# Mutating a minibinder against a Bacillota glycosyltransferase

Target glycosyltransferase: MRKLKILFITKDFSNHLVKDSYYFSNELSKITDLVLWHKSGNIREILNYLKFKPDFILLNDMRPTRCPKITGLSRLNIPFGIIMHDLHYRPSDRIKFVRDNNVKYIFSIYRDEFYRRFPNLKNRMYWIPHFIDPNTFKDYGLPKTINYLMMGAIASTYPLRTKMLSVMRTEPGFVYHKHPGYRNIVNPKEFAGETYAKEINRSKIFLTDGLIYHYPVMKYYEVLGCNTLLLAPKSKELTDLGFISGKHFVSVNRKDFLQKSRYYLTHEKERKEISKNGFEMVHFKHSAAQRALQFVQMVEKILKK

Starting 64-residue binder: MSLAEKMEKERKELIKLFKSGKIKNEKDLEAFIEEVEKKLGGSESYIPYLRDYFTLLFKYLKRR

Predicted starting complex, target first:
Amino acid sequence: MRKLKILFITKDFSNHLVKDSYYFSNELSKITDLVLWHKSGNIREILNYLKFKPDFILLNDMRPTRCPKITGLSRLNIPFGIIMHDLHYRPSDRIKFVRDNNVKYIFSIYRDEFYRRFPNLKNRMYWIPHFIDPNTFKDYGLPKTINYLMMGAIASTYPLRTKMLSVMRTEPGFVYHKHPGYRNIVNPKEFAGETYAKEINRSKIFLTDGLIYHYPVMKYYEVLGCNTLLLAPKSKELTDLGFISGKHFVSVNRKDFLQKSRYYLTHEKERKEISKNGFEMVHFKHSAAQRALQFVQMVEKILKK
Amino acid sequence: MSLAEKMEKERKELIKLFKSGKIKNEKDLEAFIEEVEKKLGGSESYIPYLRDYFTLLFKYLKRR
């Protein structure tokens, strides 16, 4: 029995505030012969140094914050692909990178915005959505002492979230925590990892949105994983991922989020039923382990051609 | 033991049973899934997701 051999080229996220790539690599290593590489360089020189002949090479985006700079890809005989995170980040540079490096395989976290921005690349796209680490985002059994929680960035790209903050800040038991940044952890009490998941666990209701791009952002997965009721917009992409409004979370818009927040605060049975359904769905359908196995299946299809 | 820890234990058990030859076909896999469902005490909503995960893993193991 020979494991699939993968070289994953990525920045090191093991001590980072945002650990999704770290969780993914951990699960991938359980089912593949995985080698990680964190440094910029020429791909042939890297392969010669490692003395490793991978079946597939994966780059963690073209973004410098996600992936070291790799040269020599256009002449590479080994199949390789890239993960694409936030698609609105330098879309012209993304197109140029794909062209200049002859990128045949693109693993996009977001489907609908990919189709909209890069319609000529549809046939190269493999949909690898977000996921949770179920050892971090779980039900800790904590008392829910926060009525309404919001966490994350506030910017012009989050008009619904900005409206939510301005309206909800006067509601009894409302809490907001700003985003701590995209960096390595310096203070162990920052809202990252377990500390972040426990704060979500302490809330009855969590409010968020998906930017102006309507992304199925990480918070849909994380909040449901913590067995907390999520109030956030719905979309067809979310429905296709198994996030069903009224069953796994409560869909809201600019006009109804306050009324629905107040309703579900006082309707505990209904609130707990919906959060329980969402918790079960993400833990079994959208775990890092599930995503790693789906990725391996995609690579096997690629290698079969 | 958390749900995640229970699932990791069952993943390791399936791999062990496959390598030893005790699980070699879809009928054996079905029996394994049923045993896992009993251990987890999950609702019916778990069953399709459990099935999908272990089916994908089993097919991967067979190809490798």

The site runs from target Phe284, surrounded by side chains from all three binder helices, past target Leu293, beneath the third helix, to target Glu300 and the target's N-terminus, beside the binder's tail.

All structures and binding changes here are computed predictions, not measurements. Each round mutates the template, the best binder so far; residues are the binder's unless assigned to the target.

## Serine in place of Tyr49, tryptophan in place of Leu61

In what direction, if any, would these mutations move binding? Downward, the model predicts.

Tyr49 lies against target Met281, Phe284 and Lys285, while Leu61 only grazes target Met1. Serine probably cannot cover the ring's patch, but the variant has no reliable pose to confirm this.

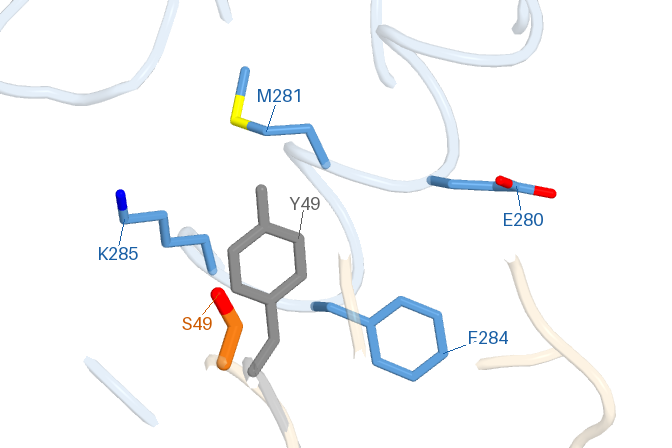
Serine in place of Tyr49 near target Met281, Phe284 and Lys285, with the old side chain gray, the new orange and the target's residues blue. Dashes in these pictures mark polar contacts in a single prediction; the text follows the consensus of the predictions, so the two can differ.

## Histidine, phenylalanine and tyrosine in place of Ser2, Leu3 and Arg64

True or false: this variant binds less tightly than the template. True, much less tightly in the prediction.

Leu3 touches target His283 and Phe284, and Arg64 forms a salt bridge with target Glu300. Losing that charge pair or crowding position 3 could explain why no convincing complex emerges.

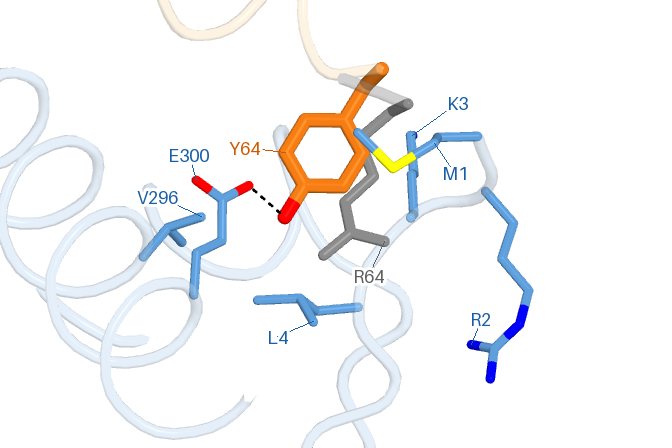
Tyrosine in place of Arg64, near target Arg2, Leu4 and Glu300.

## Phenylalanine in place of both Ala4 and Leu50

Is this pair predicted to strengthen or weaken binding? To weaken it greatly.

Ala4 rests on target Pro134, and Leu50 on target Phe284. Either spot may lack room for a ring, though the new arrangement is uncertain.

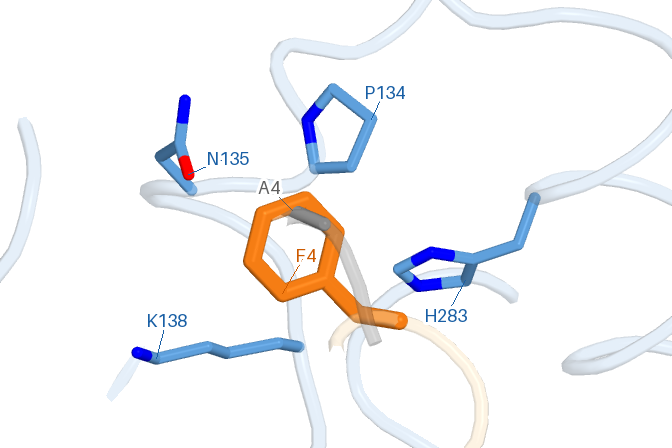
Phenylalanine in place of Ala4, near target Pro134.

## Tyrosine in place of Phe54, valine in place of Leu56

Do these mutations bring about stronger binding? Yes, stronger binding is predicted, and both enter the template.

On the third helix, Val56 keeps leucine's contact with target Leu293 and adds target Gln297, suggesting that the shorter, branched side chain fits well. Neither ring at position 54 touches the target steadily, though an indirect contribution is possible. Elsewhere, Tyr60 gains a hydrogen bond to the backbone of target Leu4 but leaves target Leu293.

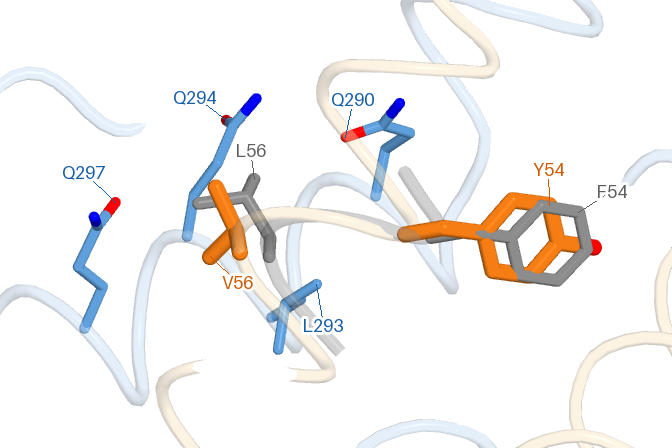
Valine and tyrosine in place of Leu56 and Phe54, with target Leu293 and Gln297.

## Histidine, asparagine, arginine and asparagine in place of Arg11, Lys19, Tyr60 and Arg63

Is this variant a weaker or stronger partner? Far weaker, the model suggests.

Tyr60 hydrogen-bonds to the target backbone at Leu4 and Ile31 and leans on target Val296, while Arg63 pairs with target Glu300. No dependable pose emerges; arginine may replace the ring poorly, and neutral asparagine cannot keep the salt bridge.

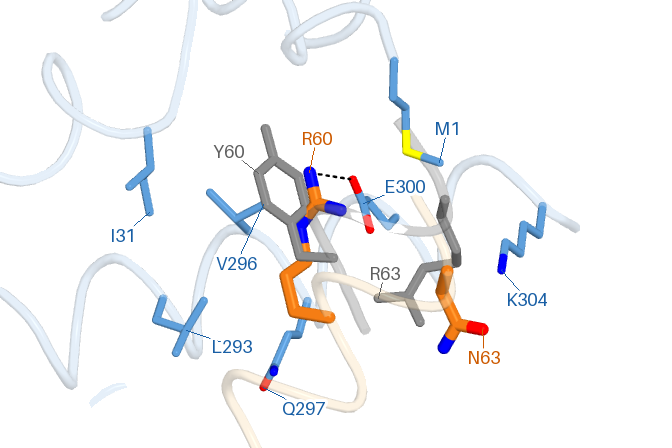
Arginine and asparagine in place of Tyr60 and Arg63, near target Ile31, Val296 and Glu300.

## Proline, arginine and alanine in place of Glu5, Glu8 and Arg64

Do these mutations cost us anything? Yes, much of the predicted binding is lost.

Arginine puts a like charge where Glu8 pairs with target Lys30, alanine removes Arg64's bridge to target Glu300, and proline may distort the first helix. Without a trustworthy pose, all three remain suspects.

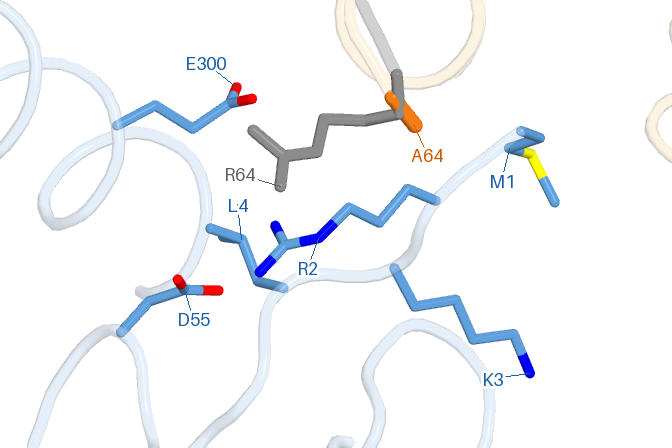
Alanine in place of Arg64, overlaid on the template's pose near target Arg2 and Glu300.

## Isoleucine, glutamine, lysine and asparagine in place of Leu3, Met7, Leu50 and Leu57

Which way, if any, would this set move binding? Sharply downward, by the computation.

Leu3, Met7 and, marginally, Leu50 touch target Phe284, while Leu57 covers target Leu293. Three replacements are polar and probably costly to bury against these hydrophobic residues, although their contacts cannot be established.

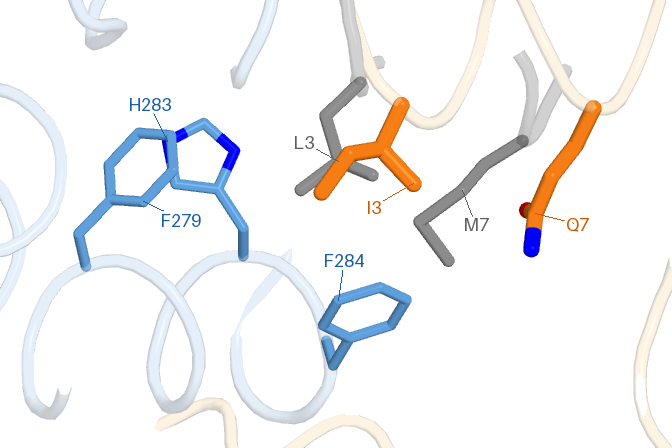
Isoleucine and glutamine in place of Leu3 and Met7, overlaid on the template's pose near target Phe279, His283 and Phe284.

## Isoleucine in place of Met7, leucine in place of Ile15

True or false: this variant binds less tightly than the template. True, predicted binding is far weaker.

Met7 sits against target Phe284, and Ile15 has no lasting target contact. Both mutations preserve hydrophobic character, yet the binder cannot be placed reliably. The contacts do not explain why.

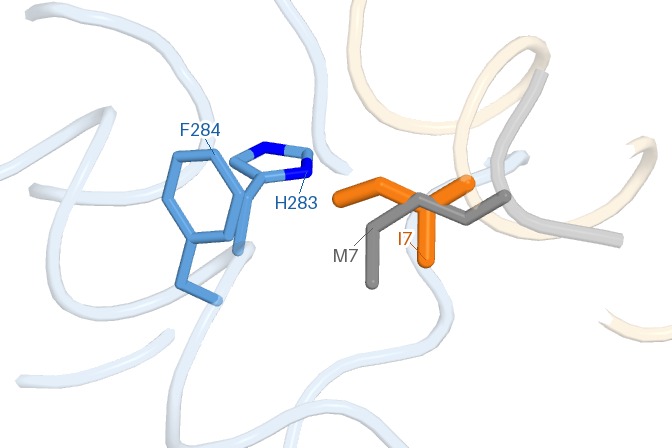
Isoleucine in place of Met7, near target His283 and Phe284.

## Arginine in place of Glu8, methionine in place of Tyr60

Are these mutations expected to strengthen or weaken binding? To weaken it severely.

Arg8 may again repel target Lys30, and methionine lacks the hydroxyl Tyr60 offers the target backbone. Neither mutation is tested alone, and the pose is unresolved, so blame cannot be assigned.

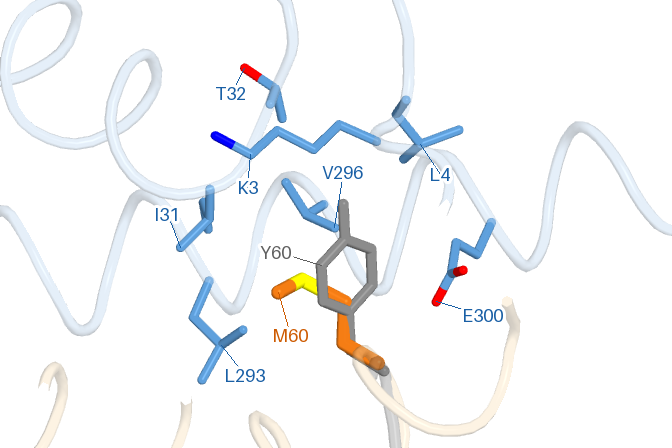
Methionine in place of Tyr60, overlaid on the template's pose near target Leu4, Ile31 and Val296.

## Phenylalanine, glutamate and phenylalanine in place of Leu14, Asp52 and Tyr53

Does this round produce stronger binding than the template's? Yes, according to the model, and all three mutations carry forward.

Phe53 retains tyrosine's contacts with target Gln290 and Leu293 and adds target Ala289, while Tyr46 regains contact with target Glu280. Shedding the hydroxyl may let the ring settle more closely. Positions 14 and 52 have no steady target partner before or after, but could help through the binder's fold.

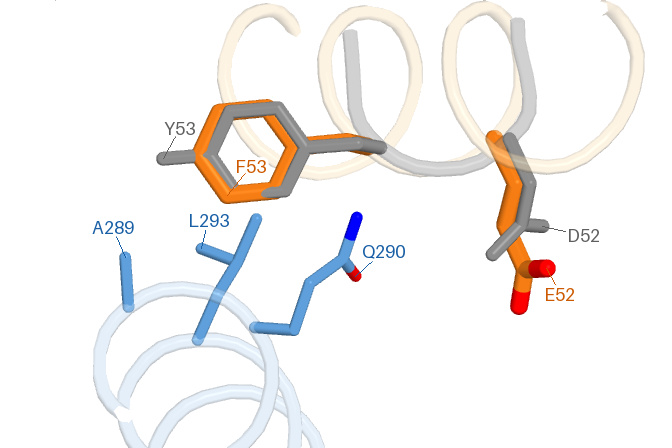
Phenylalanine and glutamate in place of Tyr53 and Asp52, with target Ala289, Gln290 and Leu293.

## Lysine, methionine and lysine in place of Met7, Arg11 and Arg64

Does this make a weaker or stronger partner? Weaker, it appears from the prediction.

Lys64 only brushes target Arg2, losing arginine's backbone hydrogen bond there, its packing against target Leu4 and its bridge to target Glu300. Charge alone seems insufficient. Met11 also gives up contact with target Ala289. Lys7 stays against target Phe284 and adds a hydrogen bond to the backbone of target His283, apparently too little compensation.

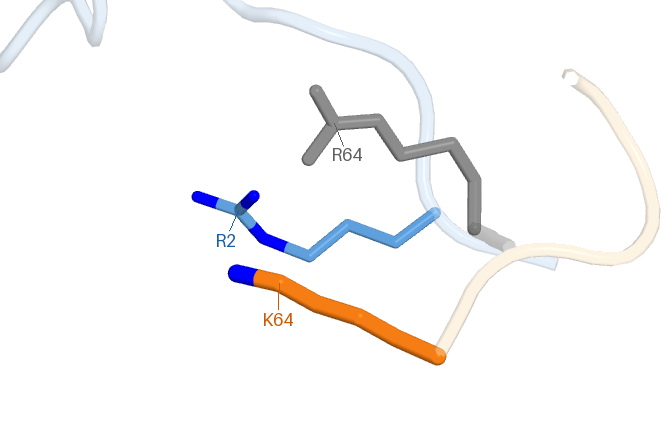
Lysine in place of Arg64 near target Arg2, with the template overlaid on the new pose.

## Isoleucine, aspartate, leucine and glycine in place of Met7, Glu8, Ile15 and Glu44

Is there any cost in binding? No, predicted binding improves, and all four join the template.

Ile7 touches target His283 as well as Phe284. Asp8 keeps the salt bridge to target Lys30, despite lying near negative target Glu27, and Leu15 newly rests against that lysine. Gly44, in a loop, makes no steady target contact. Since Ile7 and Leu15 fare badly as a pair, Asp8, Gly44 or both apparently accommodate them.

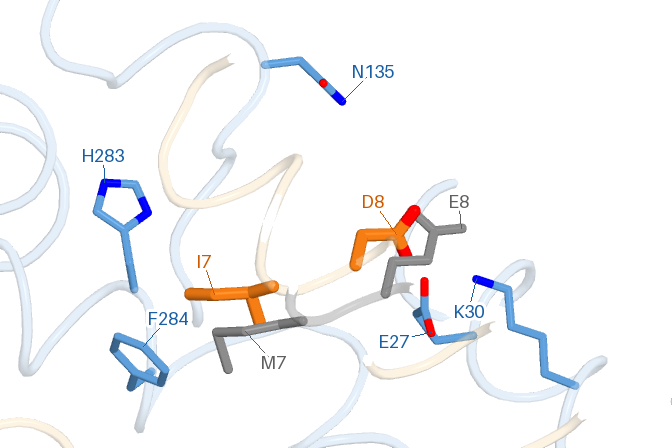
Isoleucine and aspartate in place of Met7 and Glu8, near target Glu27, Lys30, His283 and Phe284.

## Methionine, tryptophan, glutamate and lysine in place of Leu40, Leu50, Leu57 and Arg64

In what direction, if any, would binding move? Far downward, in the model.

Leu40 and Leu50 flank target Phe284, where tryptophan may be too bulky. Glutamate brings charge to the contact with target Leu293, and lysine may again loosen the tail. No credible pose distinguishes these possibilities.

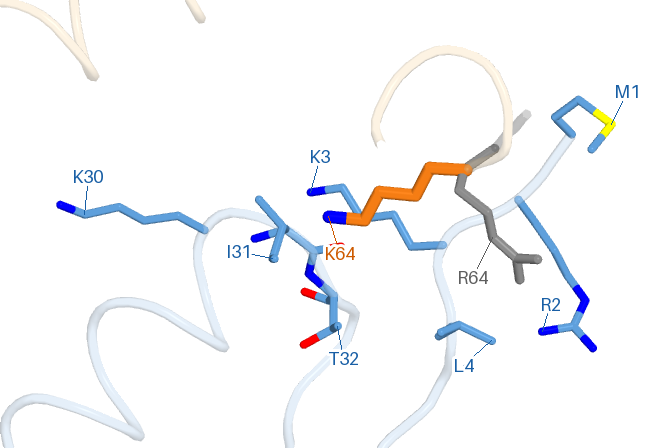
Lysine in place of Arg64, overlaid on the template's pose near target Arg2 and Leu4.

## Asparagine, phenylalanine and threonine in place of Arg11, Lys12 and Ser45

True or false: this variant binds less tightly than the template. False; predicted binding is roughly equal, and the template stays.

Threonine's hydroxyl preserves serine's hydrogen bond to target Glu280. Asn11 hardly reaches target Ala289, which arginine touches, while Phe12 removes a positive charge near target Lys30. These effects may be small or may cancel.

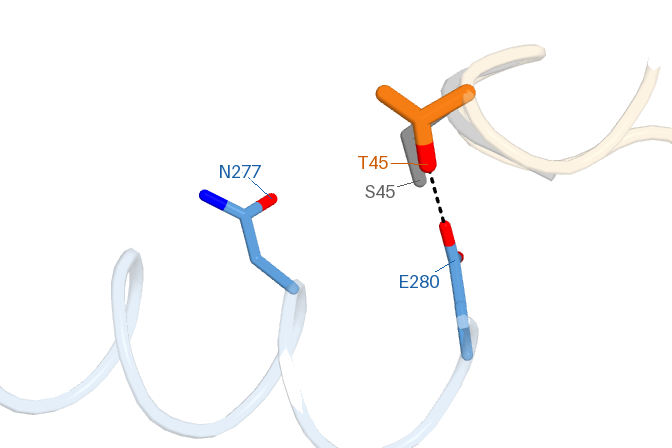
Threonine in place of Ser45, near target Asn277 and Glu280.

## Threonine, histidine and tyrosine in place of Ala4, Leu57 and Arg63

Is this set predicted to strengthen or weaken binding? To weaken it substantially.

The variant's placement is uncertain. Threonine may crowd target Pro134, histidine may suit target Leu293 less than leucine does, and tyrosine cannot reproduce Arg63's salt bridge to target Glu300.

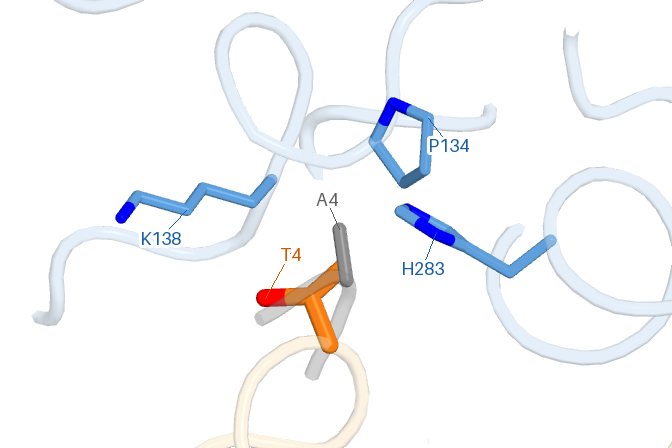
Threonine in place of Ala4, near target Pro134.

## What this target wants

The best design comes from round 12 and is predicted to bind far better than the start, with a confidently modelled interface. It carries Ile7, Asp8, Phe14, Leu15, Gly44, Glu52, Phe53, Tyr54 and Val56.

Final binder: MSLAEKIDKERKEFLKLFKSGKIKNEKDLEAFIEEVEKKLGGSGSYIPYLREFYTVLFKYLKRR

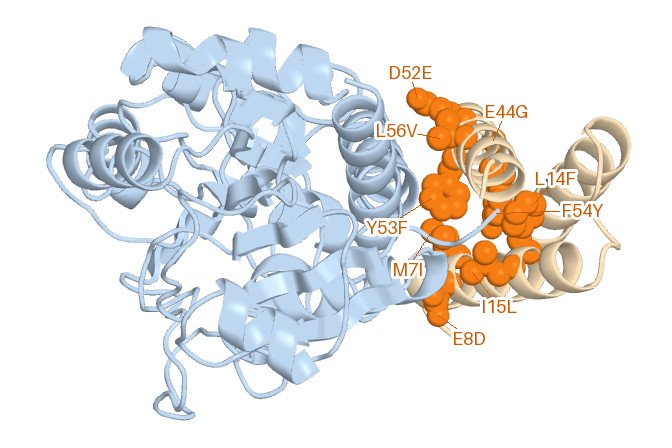
The final complex, with the target pale blue, the binder pale orange and mutated side chains as orange spheres.

Because every round combines mutations, individual preferences are inferences. The predictions favor two hydrophobic clusters: Leu3, Ile7, Leu40, Tyr46, Tyr49 and Leu50 around target Phe284, and Phe53, Val56, Leu57 and Tyr60 around target Leu293.

Around these, they favor a small residue at position 4, an acid at 8 for target Lys30, a hydroxyl at 45 for target Glu280, tyrosine at 60 for the target backbone, and arginines at 63 and 64 for target Glu300. They argue against large rings at 4 or 50, polar residues at 50 or 57, positive charge at 8, and replacing Tyr60 or Arg64, even with lysine at 64.